Antibody variants against L-rhamnose 1-epimerase

Target, L-rhamnose 1-epimerase: MQRIAQVARLLPELREQYLALHSEVWPGVESTLRAAHIRNYSIFLHGDMLFAYYEYHGQDFAADLDTIKDDPETQRWWTFTDPCQVPWPDSATGSRWADLPEIWHLGDDPSPTAEES

Starting antibody Fv, with VH and VL each numbered sequentially: VH: EVQLVQSGAEVKKPGESLKISCKGSGYKKDFALIGWVRQMPGKGLEWMGLINILQNEAEYSPSFQGQVTISADKSITTAYLQWSSLKASDTAMYYCARYAMLGIGALDSWGQGTLVTVSS VL: DIVMTQTPLSSPVTLGQPASISCRSSQSLQISNGKNLLSWLQQRPGQPPRLLIYEASNRASGVPDRFSGSGAGTDFTLKISRVEAEDVGVYYCMQDLILPFTFGGGTKVEIK

This is the structural model for those sequences.
């Protein structure tokens, strides 16, 4: 399982439109994400900055990302959402989202009684 | 009130350049996506492309890629359609239209059209 | 590209009688939330196009209720319940599911 965190910027003029789109995400977009083994996907907002977090549970992340990119309904969804976001200026991929390095993670509680002798 | 006002009719010769405009009245957010549509004399409607005027990012129909330039000036809420070298076959009516992103999802407001006549 | 096929090419109608225009797309225009991304446009003589119907069946603001749209998937219909003189013009269907957006060839409605 991989944890992914990303940051992006909204155009201030289209902030409310972005929020409205995400109040009713199309079921085909959601199912495409689930089929690509993405779980616990959240987008958080502060000002015009978006922070995304999700977990990837698949075997081949690059291949699964390609299945998302090739989905026609997801492509159509992006024609609505992309205009709301500013291209990330220094992204190595040229995408609207920039990857954030993970600097700390609190794991699950260790099980103190997992083995009893 | 959403309103699109296009620049006036043009009479040109082959090989000349031309830039026509489509200005939205109202708030910038109401004109984020503008499409350009060609109608040749006596013919139907043809999609030319779509521009995000806030980011000056255009997507072209394959039939028009490399044939025209779609651009924008967000400070005056204006989209442009431009030819570097006009041909007689460019004679047509050109419409701009707003693509409404929220609620409707359609070309819900149209400019009055700009007639371009290219003849020797 | 999605091909949009309209029938008939011309629809001469007696005033006060109904008109019906058909539009077929080469692939489904329905997205997963049930909406159909199909618009109907009216172009009166000498005027720009005007949005009549969006999402297959919703009338745009200011459009009289004698205009109605129906259909889903690949088959769509625009009906005018009682044609008036001001309804003369060309009607286009349009898909906005996949870029490039595409139009039907148009149907001319005229009074006979």
């Amino acid at each position: 399982m991989q944890r992914i965190a990303q940051v992006a910027r909204l155009l201030p003029e289209l902030r409310e439109q972005y929020l409205a789109l995400h109040s009713e995400v199309w079921p085909g977009v959601e199912s495409t994400l689930r089929a690509a083994h993405i779980r616990n996907y959240s987008i958080f907002l502060h000002g015009d900055m978006l922070f995304a977090y999700y977990e990837y549970h698949g075997q081949d992340f690059a291949a699964d990302l390609d299945t998302i990119k090739d989905d026609p309904e997801t492509q159509r969804w992006w024609t609505f959402t992309d205009p709301c976001q500013v291209p990330w200026p220094d992204s190595a991929t040229g995408s609207r989202w920039a990857d954030l390095p993970e600097i700390w993670h609190l794991g699950d509680d260790p099980s103190p009684t997992a083995e009893e002798s | 009130e959403v309103q699109l006002v296009q620049s006036g009719a043009e009479v040109k010769k082959p090989g000349e350049s031309l830039k026509i405009s489509c200005k939205g009245s109202g708030y910038k957010k109401d004109f984020a996506l503008i499409g350009w549509v060609r109608q040749m004399p006596g013919k139907g409607l043809e999609w030319m492309g779509l521009i995000n005027i806030l980011q000056n990012e255009a997507e072209y129909s394959p039939s028009f890629q490399g044939q025209v330039t779609i651009s924008a000036d967000k400070s005056i809420t204006t989209a442009y359609l431009q030819w570097s070298s006009l041909k007689a076959s460019d004679t047509a009516m050109y419409y701009c239209a707003r693509y409404a992103m929220l609620g409707i999802g359609a070309l819900d407001s149209w400019g009055q059209g700009t007639l371009v006549t290219v003849s020797s | 590209d999605i091909v949009m096929t309209q029938t008939p090419l011309s629809s001469p109608v007696t005033l006060g009688q109904p008109a019906s225009i058909s539009c077929r797309s080469s692939q489904s225009l329905q997205i997963s939330n049930g909406k159909n991304l199909l618009s109907w446009l009216q172009q009166r003589p000498g005027q720009p196009p005007r949005l009549l119907i969006y999402e297959a069946s919703n009338r745009a603001s200011g459009v009289p209720d004698r205009f109605s749209g129906s259909g889903a998937g690949t088959d769509f219909t625009l009906k005018i319940s009682r044609v008036e003189a001001e309804d003369v013009g060309v009607y286009y269907c349009m898909q906005d599911l996949i870029l490039p957006f595409t139009f039907g060839g148009g149907t001319k409605v005229e009074i006979k």

Nothing here was measured; every structure and outcome is a computed prediction.

Problem: In the starting design, the first template, VH Tyr99 hydrogen-bonds to target Arg76 and lies against Phe80, while VH Leu102 touches target Gln17. What happens to affinity with VH Y99K and L102G?

Solution: Predicted affinity falls, and no reliable pose emerges. Lysine may be repelled by target Arg76, and glycine gives up a side chain, so either change could be responsible.

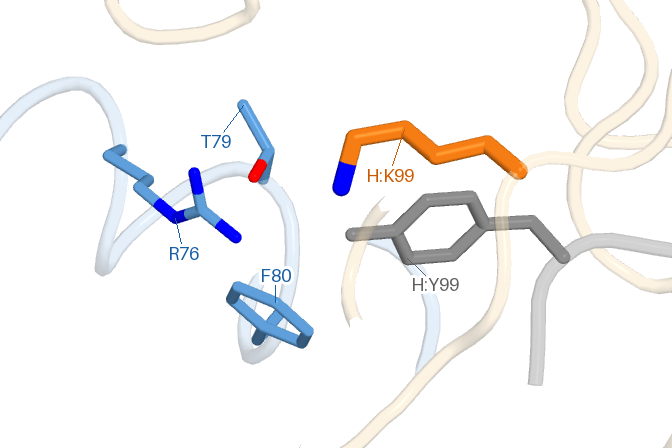
VH Y99K near target Arg76 and Phe80, with the old side chain gray, the new one orange and target residues blue. The close-ups each come from a single predicted structure, whose polar contacts are dashed; the text follows the consensus of the predictions, so the two can differ.

Problem: VL Ser32 rests on target Pro27 and hydrogen-bonds to Glu73 and the Gly28 backbone. How would VL S32H change the interaction?

Solution: It is predicted to weaken it greatly. The complex cannot be modelled with confidence, but an imidazole ring is probably too bulky to replace serine's small hydroxyl.

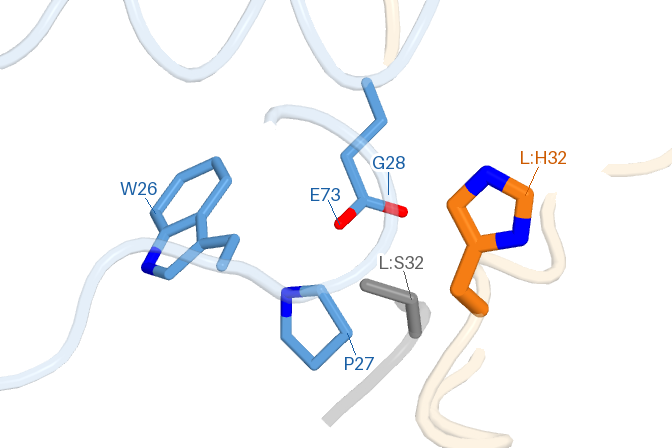
VL S32H beside target Pro27, Gly28 and Glu73.

Problem: VH Glu57 forms a salt bridge with target Arg96. Say whether VH E57P raises binding.

Solution: It doesn't; predicted binding drops sharply, and the pose is uncertain. Proline cannot pair with arginine's charge and may also distort the backbone.

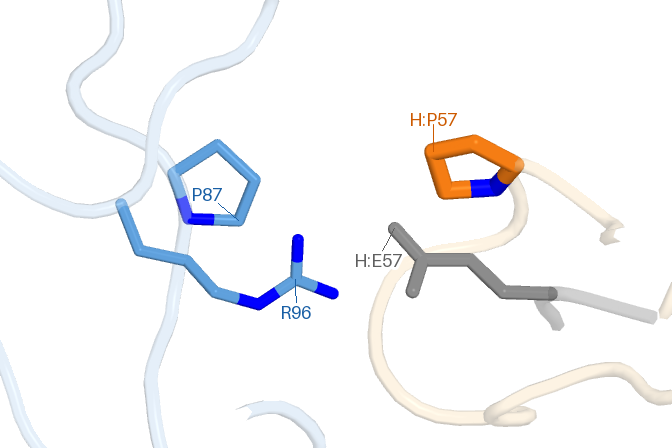
VH E57P near target Pro87 and Arg96.

Problem: VH Asn52 touches target Pro83 and hydrogen-bonds to its backbone. What happens to affinity when VH N52L is introduced?

Solution: Predicted affinity rises, and this variant becomes the template. Leucine forgoes the bond but fits against target Asp82 and Pro83, suggesting that nonpolar contact suits this spot. VH Gln55 also trades its bond to target Arg96 for one to the Asp82 backbone, and settles against Pro83 and Val86.

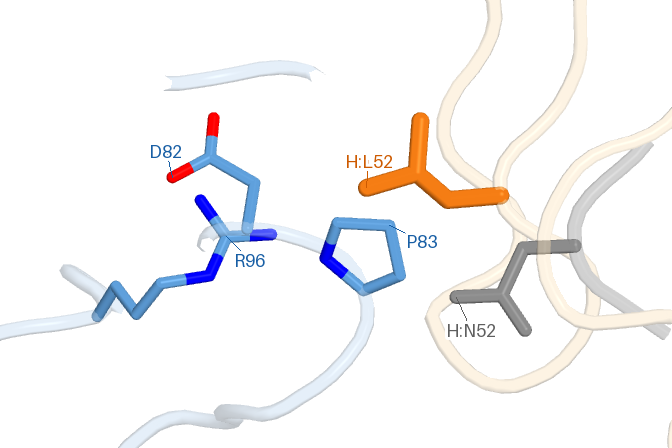
VH N52L with target Asp82, Pro83 and Arg96.

Problem: VH Ala32 touches target Leu14, and VH Met101 spans target Gln17, Phe80 and Pro83. How would VH A32W with M101Y change the interaction?

Solution: The pair is expected to weaken it. Tryptophan reaches target Leu14 and Pro83, while tyrosine meets Leu14 and Gln17 but leaves Phe80 and Pro83. Two rigid rings may fit less well than a methyl group and a flexible methionine.

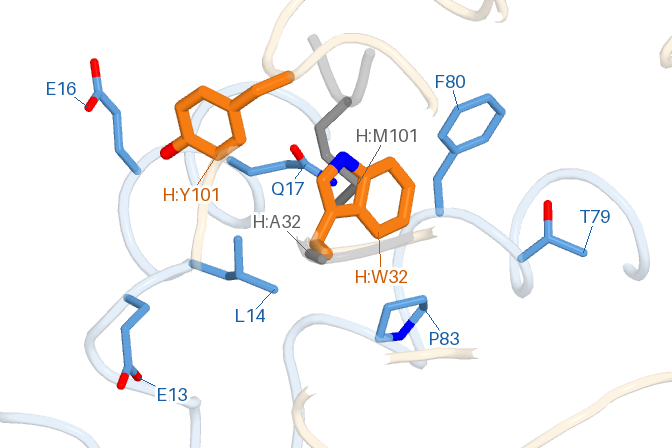
VH A32W and M101Y near target Leu14, Gln17, Phe80 and Pro83, with the old binder overlaid on the new pose.

Problem: VH Lys28 grazes target Glu13, and VL Leu37 lies against target Arg76. Say whether VH K28I with VL L37Q raises binding.

Solution: It does, by a large predicted margin, and both changes enter the template. Isoleucine presses against target Glu13, while glutamine keeps the Arg76 contact and adds a hydrogen bond. Together these gains apparently outweigh losses elsewhere, including the salt bridge from VL Asp96 to target Arg76.

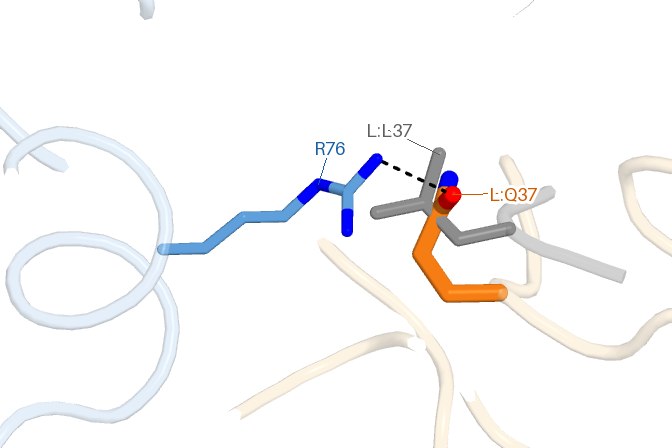
VL L37Q beside target Arg76.

Problem: VL Leu97 now only brushes target Pro72 and Arg76. What happens to affinity with VL L97I?

Solution: Computed affinity falls. Isoleucine makes the same faint contacts, so they do not explain the loss.

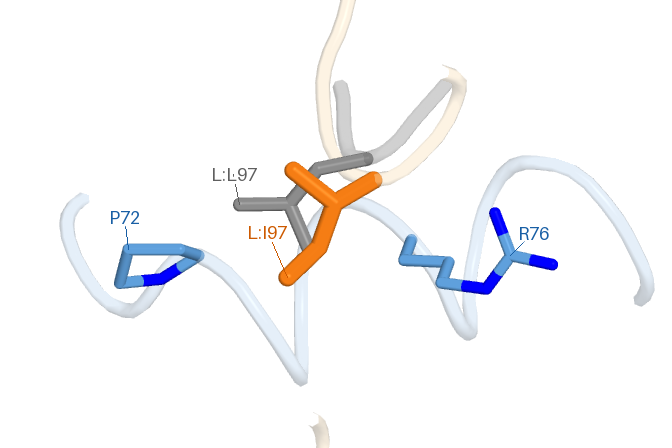
VL L97I near target Pro72 and Arg76.

Problem: VH Tyr99 still bonds to target Arg76 and touches Phe80, while VH Leu102 meets target Gln17 and Leu21. How would VH Y99L with L102Y change the interaction?

Solution: The pair is predicted to strengthen it and joins the template. Leucine keeps target Phe80, and tyrosine keeps Gln17. The VH Gly105 backbone now bonds to target Arg76, VH Leu33 gains target Phe80, and VH Met101 gains target Gln17. The loops may settle more closely, though neither change can be credited alone.

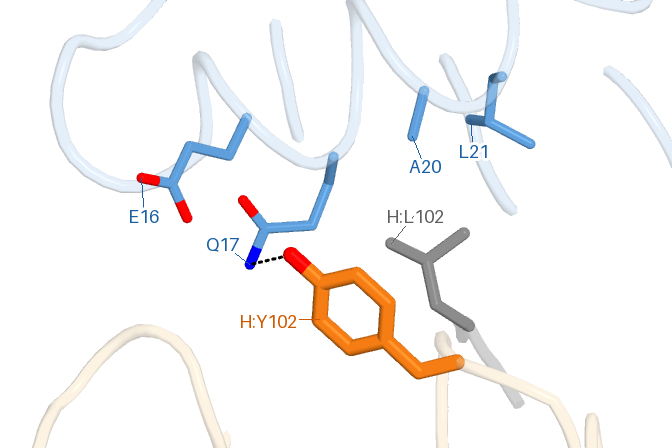
VH L102Y near target Gln17, Ala20 and Leu21.

Problem: VH Leu99 sits against target Phe80, and the VH Gly105 backbone bonds to target Arg76. Say whether VH L99Q with G105W raises binding.

Solution: It doesn't; predicted binding is far lower. Tryptophan reaches target Thr79 and Phe80, but the backbone bond disappears and glutamine finds no stable partner. The ring may crowd the site, since VH Leu33 also loses target Phe80.

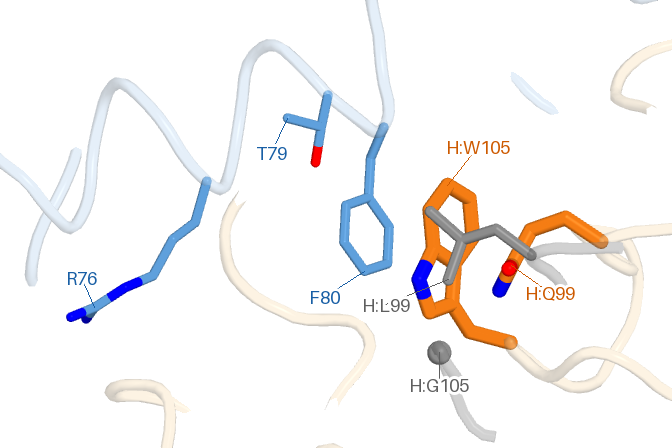
VH L99Q and G105W with target Arg76, Thr79 and Phe80.

Problem: VH Leu33 contacts target Phe80 and Pro83, and VH Glu57 pairs with target Arg96. What happens to affinity with VH L33I and E57N?

Solution: Modelled affinity falls. Isoleucine retains only target Pro83, and neutral asparagine scarcely reaches Arg96. Lost packing, lost charge pairing or both could account for it.

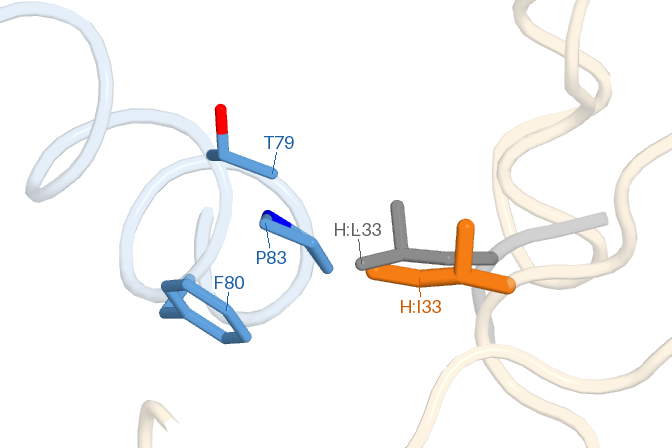
VH L33I near target Phe80 and Pro83.

Problem: VH Lys29 skims target Glu13, Leu14 and Gln17, while VH Ala32 rests on target Leu14. How would VH K29M with A32S change the interaction?

Solution: They are predicted to weaken it greatly. Methionine makes only glancing contacts, serine hardly meets target Leu14, and VH Leu54 loses target Glu13. A hydroxyl may suit the nonpolar leucine poorly, though its effect is not isolated.

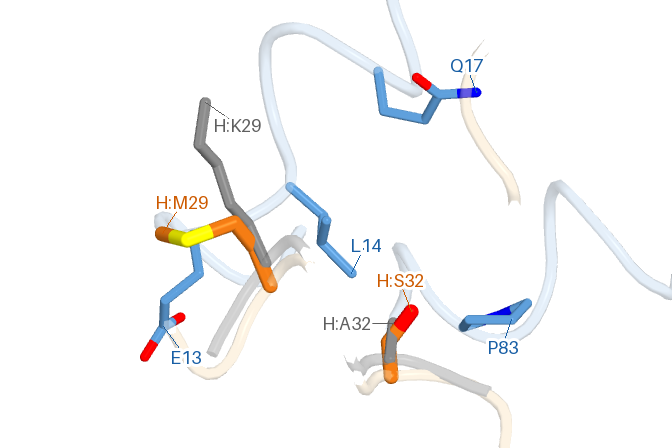
VH K29M and A32S near target Glu13, Leu14 and Gln17.

Problem: VH Glu57 has its salt bridge to target Arg96, and VL Ile31 touches target Glu73. Say whether VH E57Q with VL I31Y raises binding.

Solution: It doesn't; computed binding falls steeply. Glutamine still hydrogen-bonds to target Arg96, and tyrosine contacts Glu73 and Arg76. A neutral bond is probably a poor substitute for the salt bridge, although the bulky ring could also contribute.

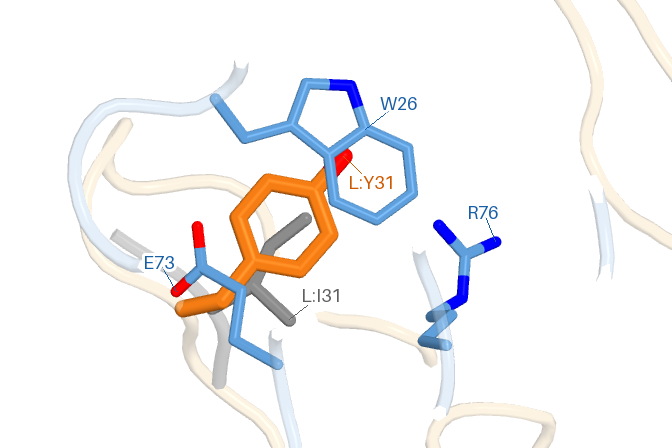
VL I31Y with target Trp26, Glu73 and Arg76.

Problem: VH Lys29 lies just within reach of target Glu13, Leu14 and Gln17. What happens to affinity with VH K29E?

Solution: Predicted affinity holds about steady, and the template keeps lysine. Glutamate only grazes target Glu13 and Leu14, so the position seems too peripheral for charge to matter much.

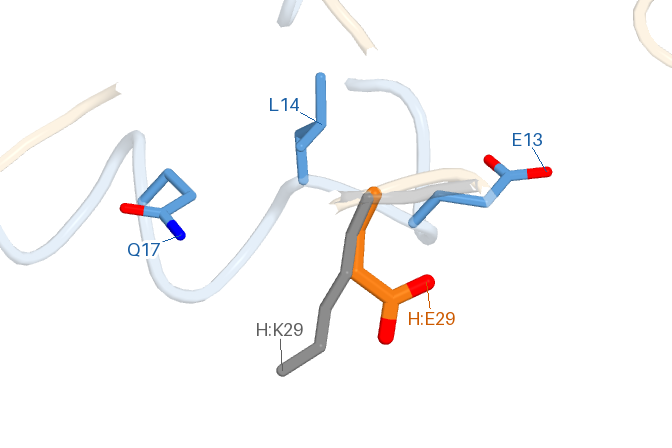
VH K29E near target Glu13, Leu14 and Gln17.

Problem: VH Gln55 touches target Leu11, Pro83 and Val86 and bonds to the backbone of Asp82, Pro83 and Gln85. VL Leu97 brushes target Pro72 and Arg76. How would VH Q55V with VL L97E change the interaction?

Solution: A much weaker interaction is predicted. Valine touches only target Pro87, and glutamate forms no salt bridge with Arg76. Valine's side chain cannot replace glutamine's hydrogen bonds, a likely cost, though the VL change may share the blame.

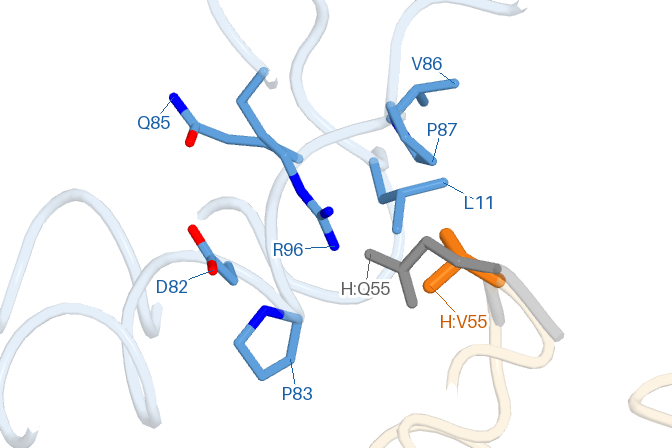
VH Q55V near target Asp82, Pro83, Gln85 and Pro87.

Problem: VH Gln55 holds the target backbone at Asp82, Pro83 and Gln85, and VH Glu57 pairs with target Arg96. Say whether VH Q55R with E57D raises binding.

Solution: It doesn't; predicted binding is lower. Arginine keeps the bonds to target Asp82 and Gln85 and the Val86 contact, but loses Leu11 and Pro83. Aspartate has no lasting contact, probably being too short for the salt bridge. New backbone bonds from CDR-H3 apparently do not compensate.

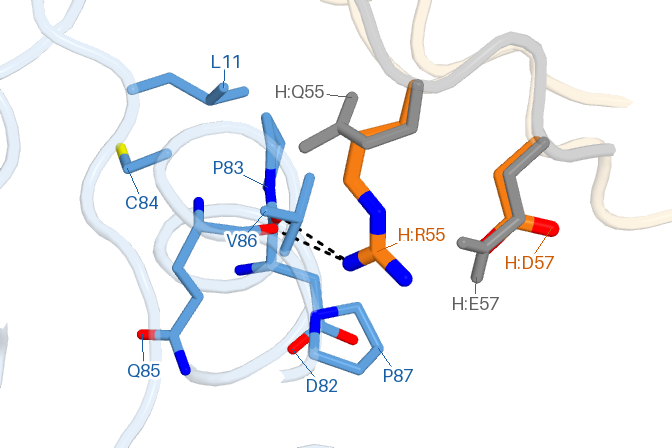
VH Q55R and E57D near target Asp82, Pro83, Gln85 and Val86.

The best design carries VH K28I, N52L, Y99L and L102Y with VL L37Q. Its interface is confidently modelled, and it is predicted to bind far better than the start.

Final sequence: VH: EVQLVQSGAEVKKPGESLKISCKGSGYIKDFALIGWVRQMPGKGLEWMGLILILQNEAEYSPSFQGQVTISADKSITTAYLQWSSLKASDTAMYYCARLAMYGIGALDSWGQGTLVTVSS VL: DIVMTQTPLSSPVTLGQPASISCRSSQSLQISNGKNQLSWLQQRPGQPPRLLIYEASNRASGVPDRFSGSGAGTDFTLKISRVEAEDVGVYYCMQDLILPFTFGGGTKVEIK

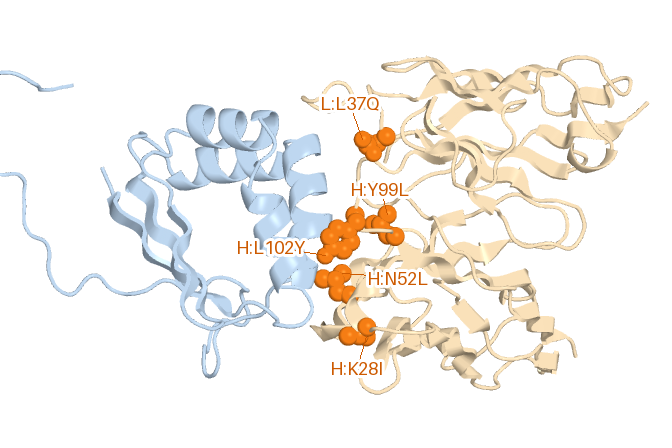
The final complex, with the target pale blue, the binder pale orange and side chains that differ from the start as orange spheres.

The predictions favor moderately sized nonpolar side chains around target Phe80 and Pro83, supplied by VH Leu33, Leu52, Leu99 and Met101. Along the target stretch from Leu11 to Gln17, they favor a combination of VH Ile28, small Ala32, Leu54 and aromatic Tyr102.

The preferred polar contacts appear to depend on reach and size. VH Gln55 offers an amide to the target backbone, VH Glu57 a long acidic side chain to target Arg96, and VL Ser32 a small hydroxyl beside target Gly28 and Glu73. VL Gln37 and the VH Gly105 backbone hydrogen-bond to target Arg76.

Single changes argue against histidine at VL 32, proline at VH 57 and isoleucine at VL 97. Less certainly, paired changes argue against large rings at VH 32, 101 and 105, lysine or glutamine at VH 99, serine at VH 32, replacing VH Gln55, and shortening or neutralizing VH Glu57.